Interviewer: An arginine in a loop, across from a pair of leucines, marks this site on an AprI/Inh family metalloprotease inhibitor from Microvirga.

The target reads: MISKDDPGPPAPSAGPAHESPPGVFTAPKRASSFAGSWRATDSKGVSCTIHLSSVSSLDLYKASISKCASESLRNVNTWSFSPDRIVLFSRGSEIAQLSGTEASLRGTLGTSGLALTMTR

The starting minibinder, 73 residues long, reads: NLRRKRREIERFLRSLPRRDREDFFRLLRRMLRIMNPGAAEGGEFSDEDFGDIYFIYQRYRRAYYRRLRRRQQ

Computed backbone of the complex, before any changes:
Amino acid sequence: MISKDDPGPPAPSAGPAHESPPGVFTAPKRASSFAGSWRATDSKGVSCTIHLSSVSSLDLYKASISKCASESLRNVNTWSFSPDRIVLFSRGSEIAQLSGTEASLRGTLGTSGLALTMTR
Amino acid sequence: NLRRKRREIERFLRSLPRRDREDFFRLLRRMLRIMNPGAAEGGEFSDEDFGDIYFIYQRYRRAYYRRLRRRQQ
Repeated sequence: MISKDDPGPPAPSAGPAHESPPGVFTAPKRASSFAGSWRATDSKGVSCTIHLSSVSSLDLYKASISKCASESLRNVNTWSFSPDRIVLFSRGSEIAQLSGTEASLRGTLGTSGLALTMTR
Repeated sequence: NLRRKRREIERFLRSLPRRDREDFFRLLRRMLRIMNPGAAEGGEFSDEDFGDIYFIYQRYRRAYYRRLRRRQQ
């Protein structure tokens, strides 16, 4: 005896593909979405804590560094945001560019070419 | 090279309405304090500070002309 029960209420709209369509459903991110403390580690395992502040204007924001073994990152003092990247600066010189999510950023150190990951 | 960059900033500031020029200096002081807290505490700016000043100026100028273009459109 074969019986087919279908007791379910209607499903919500089908979710999905595991990625959203480009542009329409990706809300613009803001610099504040990336603010806070991060652990930055290069491909040699050298790490720093980087604090990204949402304090400032002109799309240039305060950053500070602590617990830092990296000579490249030690003097980072500001950062900027655009929809597709974060840039770290030391006194106007670009130190790194990164992209990714609000929990995991990847990029490179500009001086050495080493891979850099920021997580939190 | 500093003389040329200094003249560039001066030409830009002369082209601004007084309100916008005052706004620039207010933002400049705030940003310098963020970038180098010791530099703005009543001393003369060093040549090292001028790199920071020129960097802030370039970002301000870009944003200023972006705003003007939006208003014209």

How do they meet?

Designer: Every structure and binding verdict here comes from computation, with no experiment behind it. The binder's second and third helices face the target. Its Met31 and Phe55 rest on target Leu60, and its Asp52 forms a salt bridge with that arginine, Arg91. Each round alters the template, our best binder so far.

Interviewer: Round one puts arginine in place of Glu22, histidine in place of Leu27 and alanine in place of Met31. What happens?

Designer: Computed binding goes up sharply, and this becomes the template. Leu27 only grazed target Ser57; histidine makes a backbone hydrogen bond to it and lies against Leu58. Alanine gives up methionine's contact with target Leu60, while binder Arg30 gains a hydrogen bond to target Ser56's backbone. Less bulk may let the second helix settle closer, though no substitution is isolated. Position 22 makes no lasting contact either way.

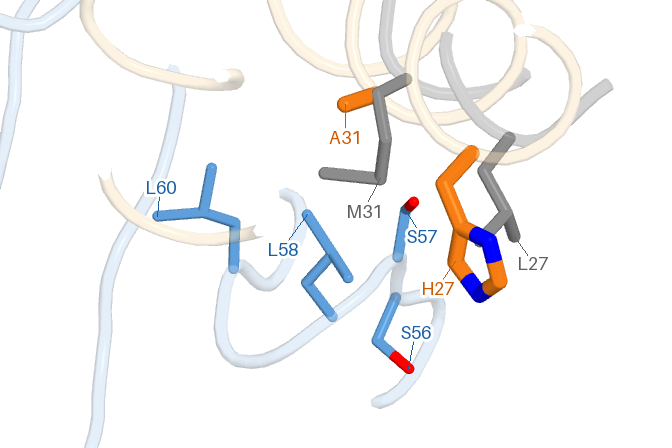
Histidine 27 and alanine 31 near target Ser56, Ser57, Leu58 and Leu60, with old side chains gray, new ones orange and target residues blue. The close-ups each come from a single predicted structure, whose polar contacts are dashed; a bond that most other predictions lack is treated as absent in the text.

Interviewer: And valine in place of Ala31?

Designer: It is predicted to impair binding greatly. Alanine just brushes target Ser57, whereas valine presses on Ser57 and Leu58. The pose shifts, and binder His27 loses its backbone hydrogen bond. Despite new contacts elsewhere, a branched side chain seems to crowd this loop.

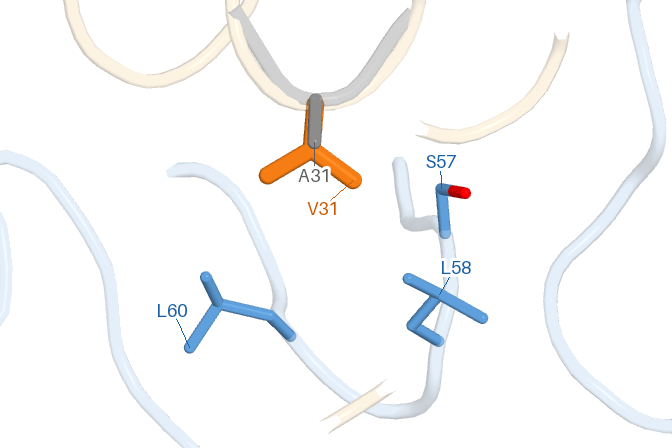
Valine 31 near target Ser57, Leu58 and Leu60, with the old binder superimposed on the new pose.

Interviewer: What about threonine in place of Ile34, glycine in place of Asp49 and glutamate in place of Asp52?

Designer: That is computed to be highly unfavorable, with no reliable docking. In the template, Ile34 covers target Val55, Ser56, Ser57 and Lys62, and both aspartates pair with Arg91. Glycine removes one charge and threonine offers less nonpolar surface; either could matter.

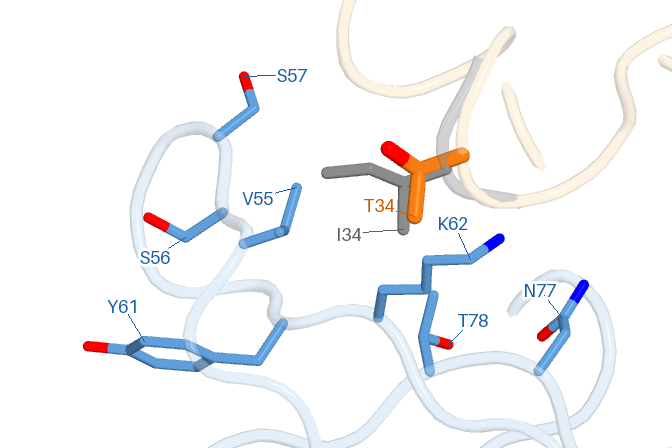
Threonine 34, overlaid on the template's pose, near target Val55, Ser56, Ser57, Lys62 and Thr78.

Interviewer: Next is methionine in place of Ile34, aspartate in place of Gly42 and valine in place of Leu68.

Designer: Computed binding goes down. Methionine reaches target Leu60, Tyr61 and Thr78 but leaves Val55 and Ser57, and binder Asp52 stops packing against Arg91. Positions 42 and 68 stay clear of the target.

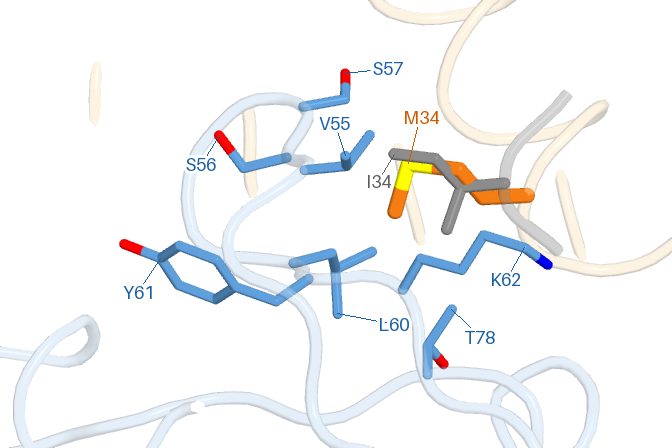
Methionine 34 among target Val55, Ser56, Ser57, Leu60, Tyr61, Lys62 and Thr78.

Interviewer: Serine in place of Ile34, threonine in place of Asp49 and phenylalanine in place of Ile56?

Designer: These are predicted to impair binding severely, leaving the pose uncertain. Serine probably cannot cover isoleucine's patch, threonine cannot form a salt bridge with target Arg91, and phenylalanine adds bulk where Ile56 skims the target's two leucines. The effects cannot be separated.

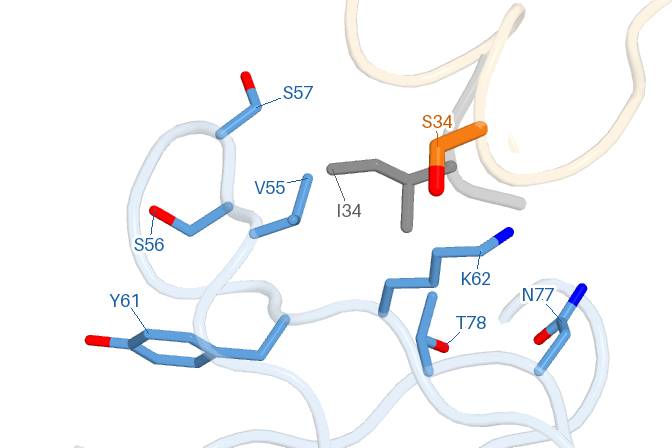
Serine 34, overlaid on the template's pose, near target Val55, Ser56, Ser57, Lys62 and Thr78.

Interviewer: How does methionine in place of Ile34 do alone?

Designer: It is computed to be unfavorable. It trades target Ser57 for Leu60 and Tyr61, and binder Glu48 gains a backbone hydrogen bond to target Arg91. Those contacts don't explain the decline.

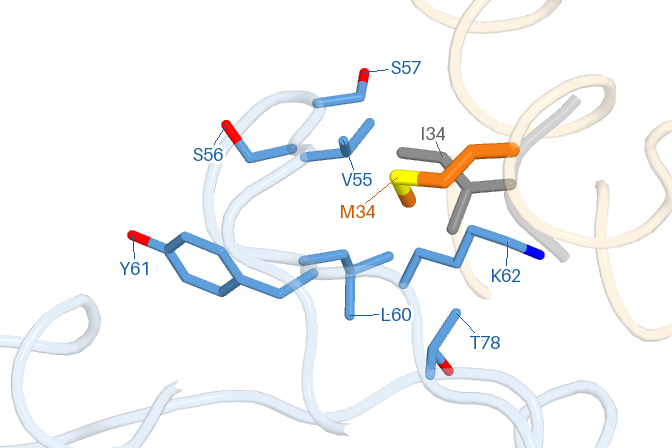
Methionine 34 beside target Val55, Ser56, Ser57, Leu60, Tyr61 and Lys62.

Interviewer: Take valine in place of Ile34, glutamine in place of Asp52 and glutamate in place of Arg59.

Designer: Computed binding goes down steeply, and no dependable pose emerges. Binder Arg59 had paired with target Asp59, so glutamate would set like charges together. Valine also shortens the side chain at 34, and glutamine removes a charge facing target Arg91.

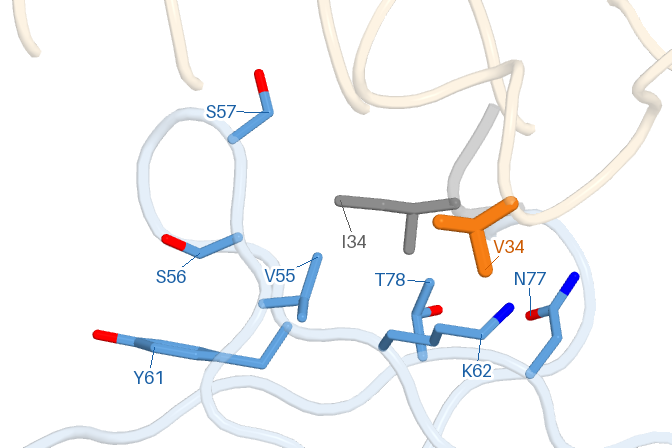
Valine 34, overlaid on the template's pose, near target Val55, Ser56, Ser57, Lys62 and Thr78.

Interviewer: Isoleucine in place of Tyr60?

Designer: This single substitution is predicted to impair binding greatly. Both side chains touch target Leu58, so the contacts offer little explanation. Perhaps a flat ring covers the leucine better.

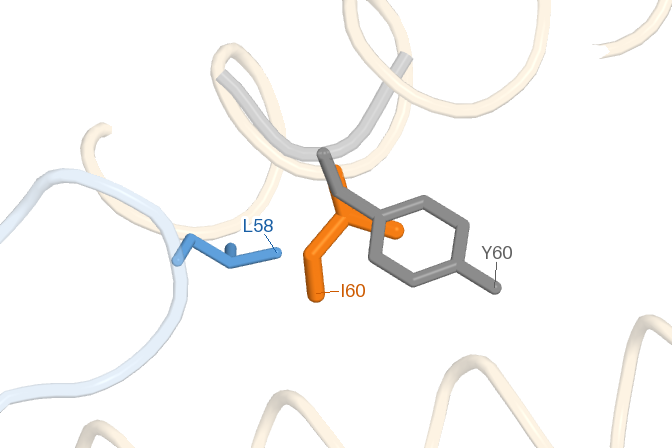
Isoleucine 60 beside target Leu58.

Interviewer: Now glutamine in place of Met35, arginine in place of Phe55 and threonine in place of Ile56.

Designer: The set is computed to be very unfavorable, and its placement is unreliable. Met35 had rested on target Thr78 and Arg91, and Phe55 on Leu60, Phe89 and Gly92. All three replacements are polar, which plausibly spoils the hydrophobic center of the interface.

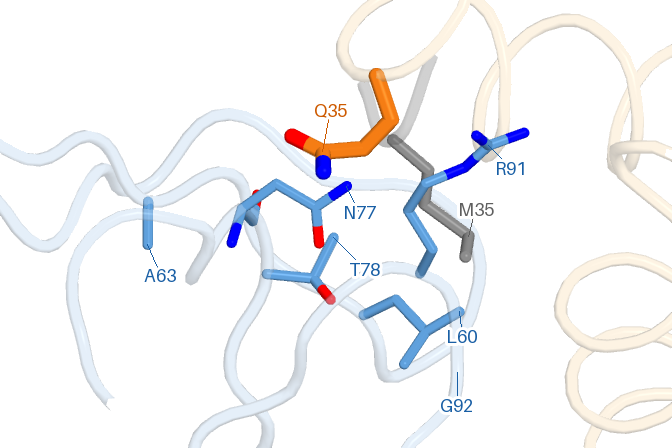
Glutamine 35, overlaid on the template's pose, near target Leu60, Asn77, Thr78, Arg91 and Gly92.

Interviewer: Phenylalanine in place of Arg30, asparagine in place of Asp52 and glutamine in place of Tyr60?

Designer: Computed binding goes far down, without a trustworthy pose. Phenylalanine's ring cannot supply arginine's hydrogen bond to target Ser56, asparagine lacks the charge for Arg91, and glutamine takes the ring away from Leu58. Any could contribute.

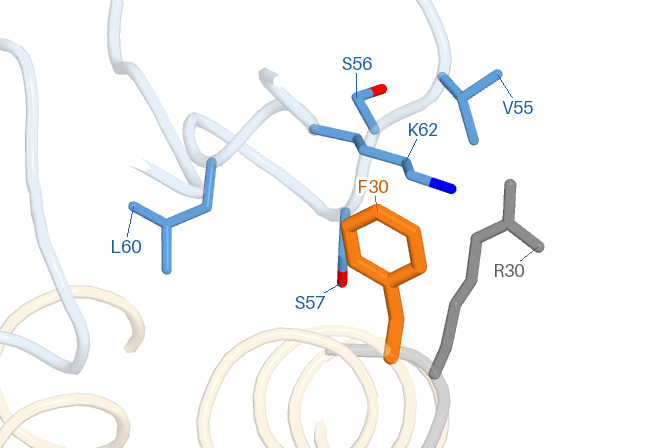
Phenylalanine 30 near target Val55, Ser56, Ser57, Leu60 and Lys62.

Interviewer: What of tryptophan in place of His27, with tyrosine in place of both Phe55 and Arg59?

Designer: They are predicted to impair binding heavily, and docking becomes doubtful. Tryptophan may be too large where histidine meets target Ser57 and Leu58. One tyrosine brings a hydroxyl toward the nonpolar patch at target Phe89, and the other forfeits the salt bridge to Asp59.

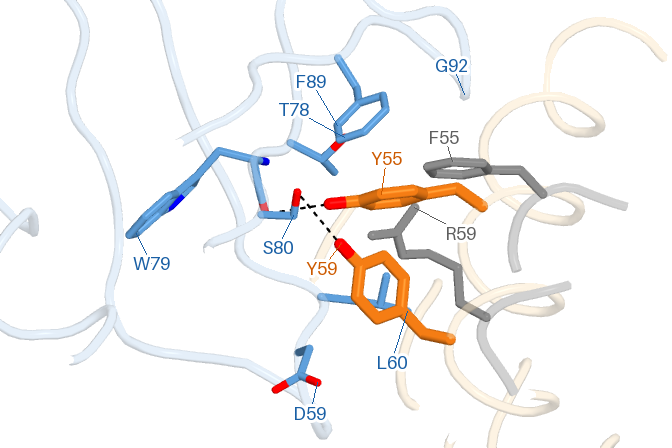
Tyrosines 55 and 59 near target Asp59, Leu60, Ser80, Phe89 and Gly92.

Interviewer: And tyrosine in place of both Asn36 and Arg59, with methionine in place of Tyr60?

Designer: The combination is computed to be strongly unfavorable, again with no settled pose. It alters the loop residue touching target Arg91, removes the charge facing Asp59 and replaces the ring on Leu58, so the blame cannot be assigned.

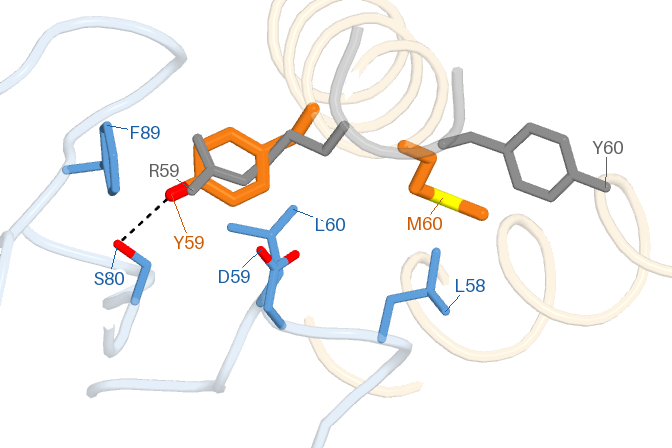
Tyrosine 59 and methionine 60 near target Leu58, Asp59, Leu60, Ser80 and Phe89.

Interviewer: This round has methionine in place of Ile34, aspartate in place of Glu41 and serine in place of Asp52.

Designer: Computed binding goes up, and all three enter the template. Methionine lies against target Val55, Ser56, Leu60, Tyr61 and Lys62, now with a backbone hydrogen bond to Lys62. Serine swaps the salt bridge with target Arg91 for a hydrogen bond to its backbone. Position 41 has no stable contact. Since methionine alone was unfavorable, the gain seems to need one or both companions; the smaller serine may let it seat differently.

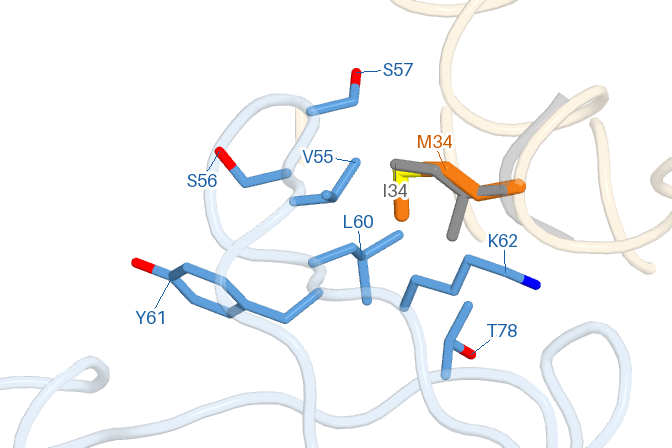
Methionine 34 with target Val55, Ser56, Ser57, Leu60, Tyr61, Lys62 and Thr78.

Interviewer: Tyrosine in place of Pro37?

Designer: It is predicted to improve binding, so it is carried forward. Proline hardly reached target Lys62, while tyrosine lies against Arg91, and binder Met35 and Asn36 gain backbone hydrogen bonds to that arginine. Aromatic rings suit arginine's flat, charged end, and losing proline may also free the loop.

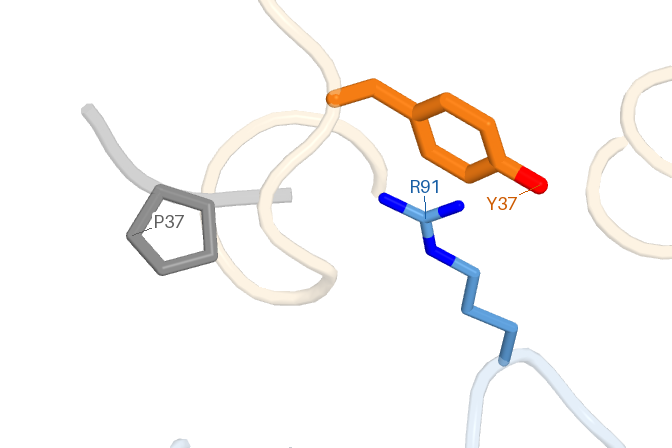
Tyrosine 37 beside target Arg91, with the old binder superimposed on the new pose.

Interviewer: Tyrosine in place of Phe25?

Designer: Computed binding goes down. Neither ring holds a contact with the target, yet binder His27 loses its backbone hydrogen bond to target Ser57, and binder Arg59 exchanges its salt bridge for bonds to the target's backbone. The hydroxyl may act indirectly, by disturbing the helices.

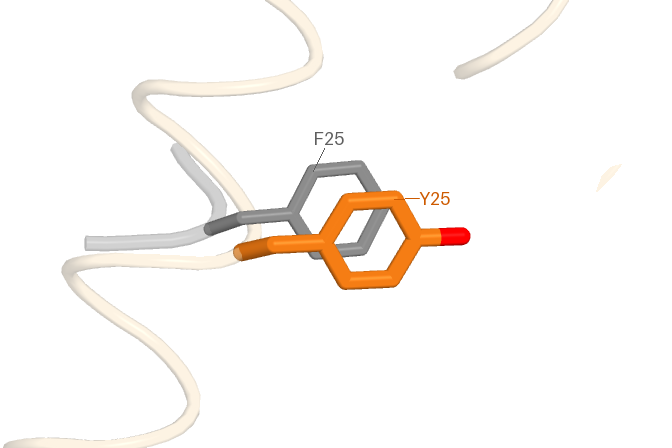
Tyrosine 25, with no target residue close enough to draw.

Interviewer: Glutamate in place of Ala31, glutamine in place of Arg59 and phenylalanine in place of Tyr60?

Designer: That is computed to be deeply unfavorable, with no credible pose. Glutamate adds bulk and charge beside target Ser57, glutamine loses the charge pairing with Asp59, and phenylalanine drops the hydroxyl from the ring on Leu58. None is tested separately.

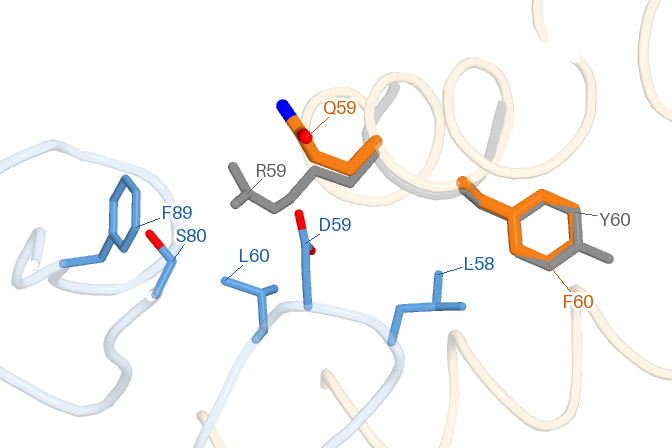
Glutamine 59 and phenylalanine 60, overlaid on the template's pose, near target Leu58, Asp59, Leu60 and Phe89.

Interviewer: Which design comes out best?

Designer: The template from round fourteen, with Arg22, His27, Ala31, Met34, Tyr37, Asp41 and Ser52. Its predicted binding is far better than the start's, and its interface is modelled with confidence.

Its sequence is: NLRRKRREIERFLRSLPRRDRRDFFRHLRRALRMMNYGAADGGEFSDEDFGSIYFIYQRYRRAYYRRLRRRQQ

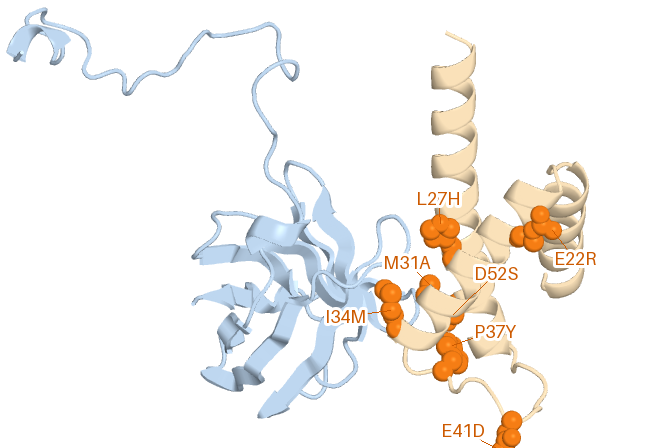
The final complex, with the target pale blue, the binder pale orange and side chains that differ from the start as orange spheres.

Interviewer: What does this target want from a binder?

Designer: The predictions favor hydrogen bonding from binder His27 and Arg30 to the target's Ser56 and Ser57, with a small residue at 31. They favor nonpolar Met34, Met35 and Phe55 over the surface around target Leu60, Lys62, Asn77 and Phe89, though methionine at 34 comes out ahead only alongside Asp41 and Ser52. Target Arg91 suits a ring at 37 and hydrogen bonds from 35, 36 and 52. Binder Arg59 supplies a positive charge for target Asp59, and Tyr60 covers Leu58.

Single substitutions argue against valine at 31, isoleucine at 60 and tyrosine at 25. Small residues at 34, polar ones at 55 and loss of the positive charge at 59 also look worth avoiding, but that evidence comes only from combined changes.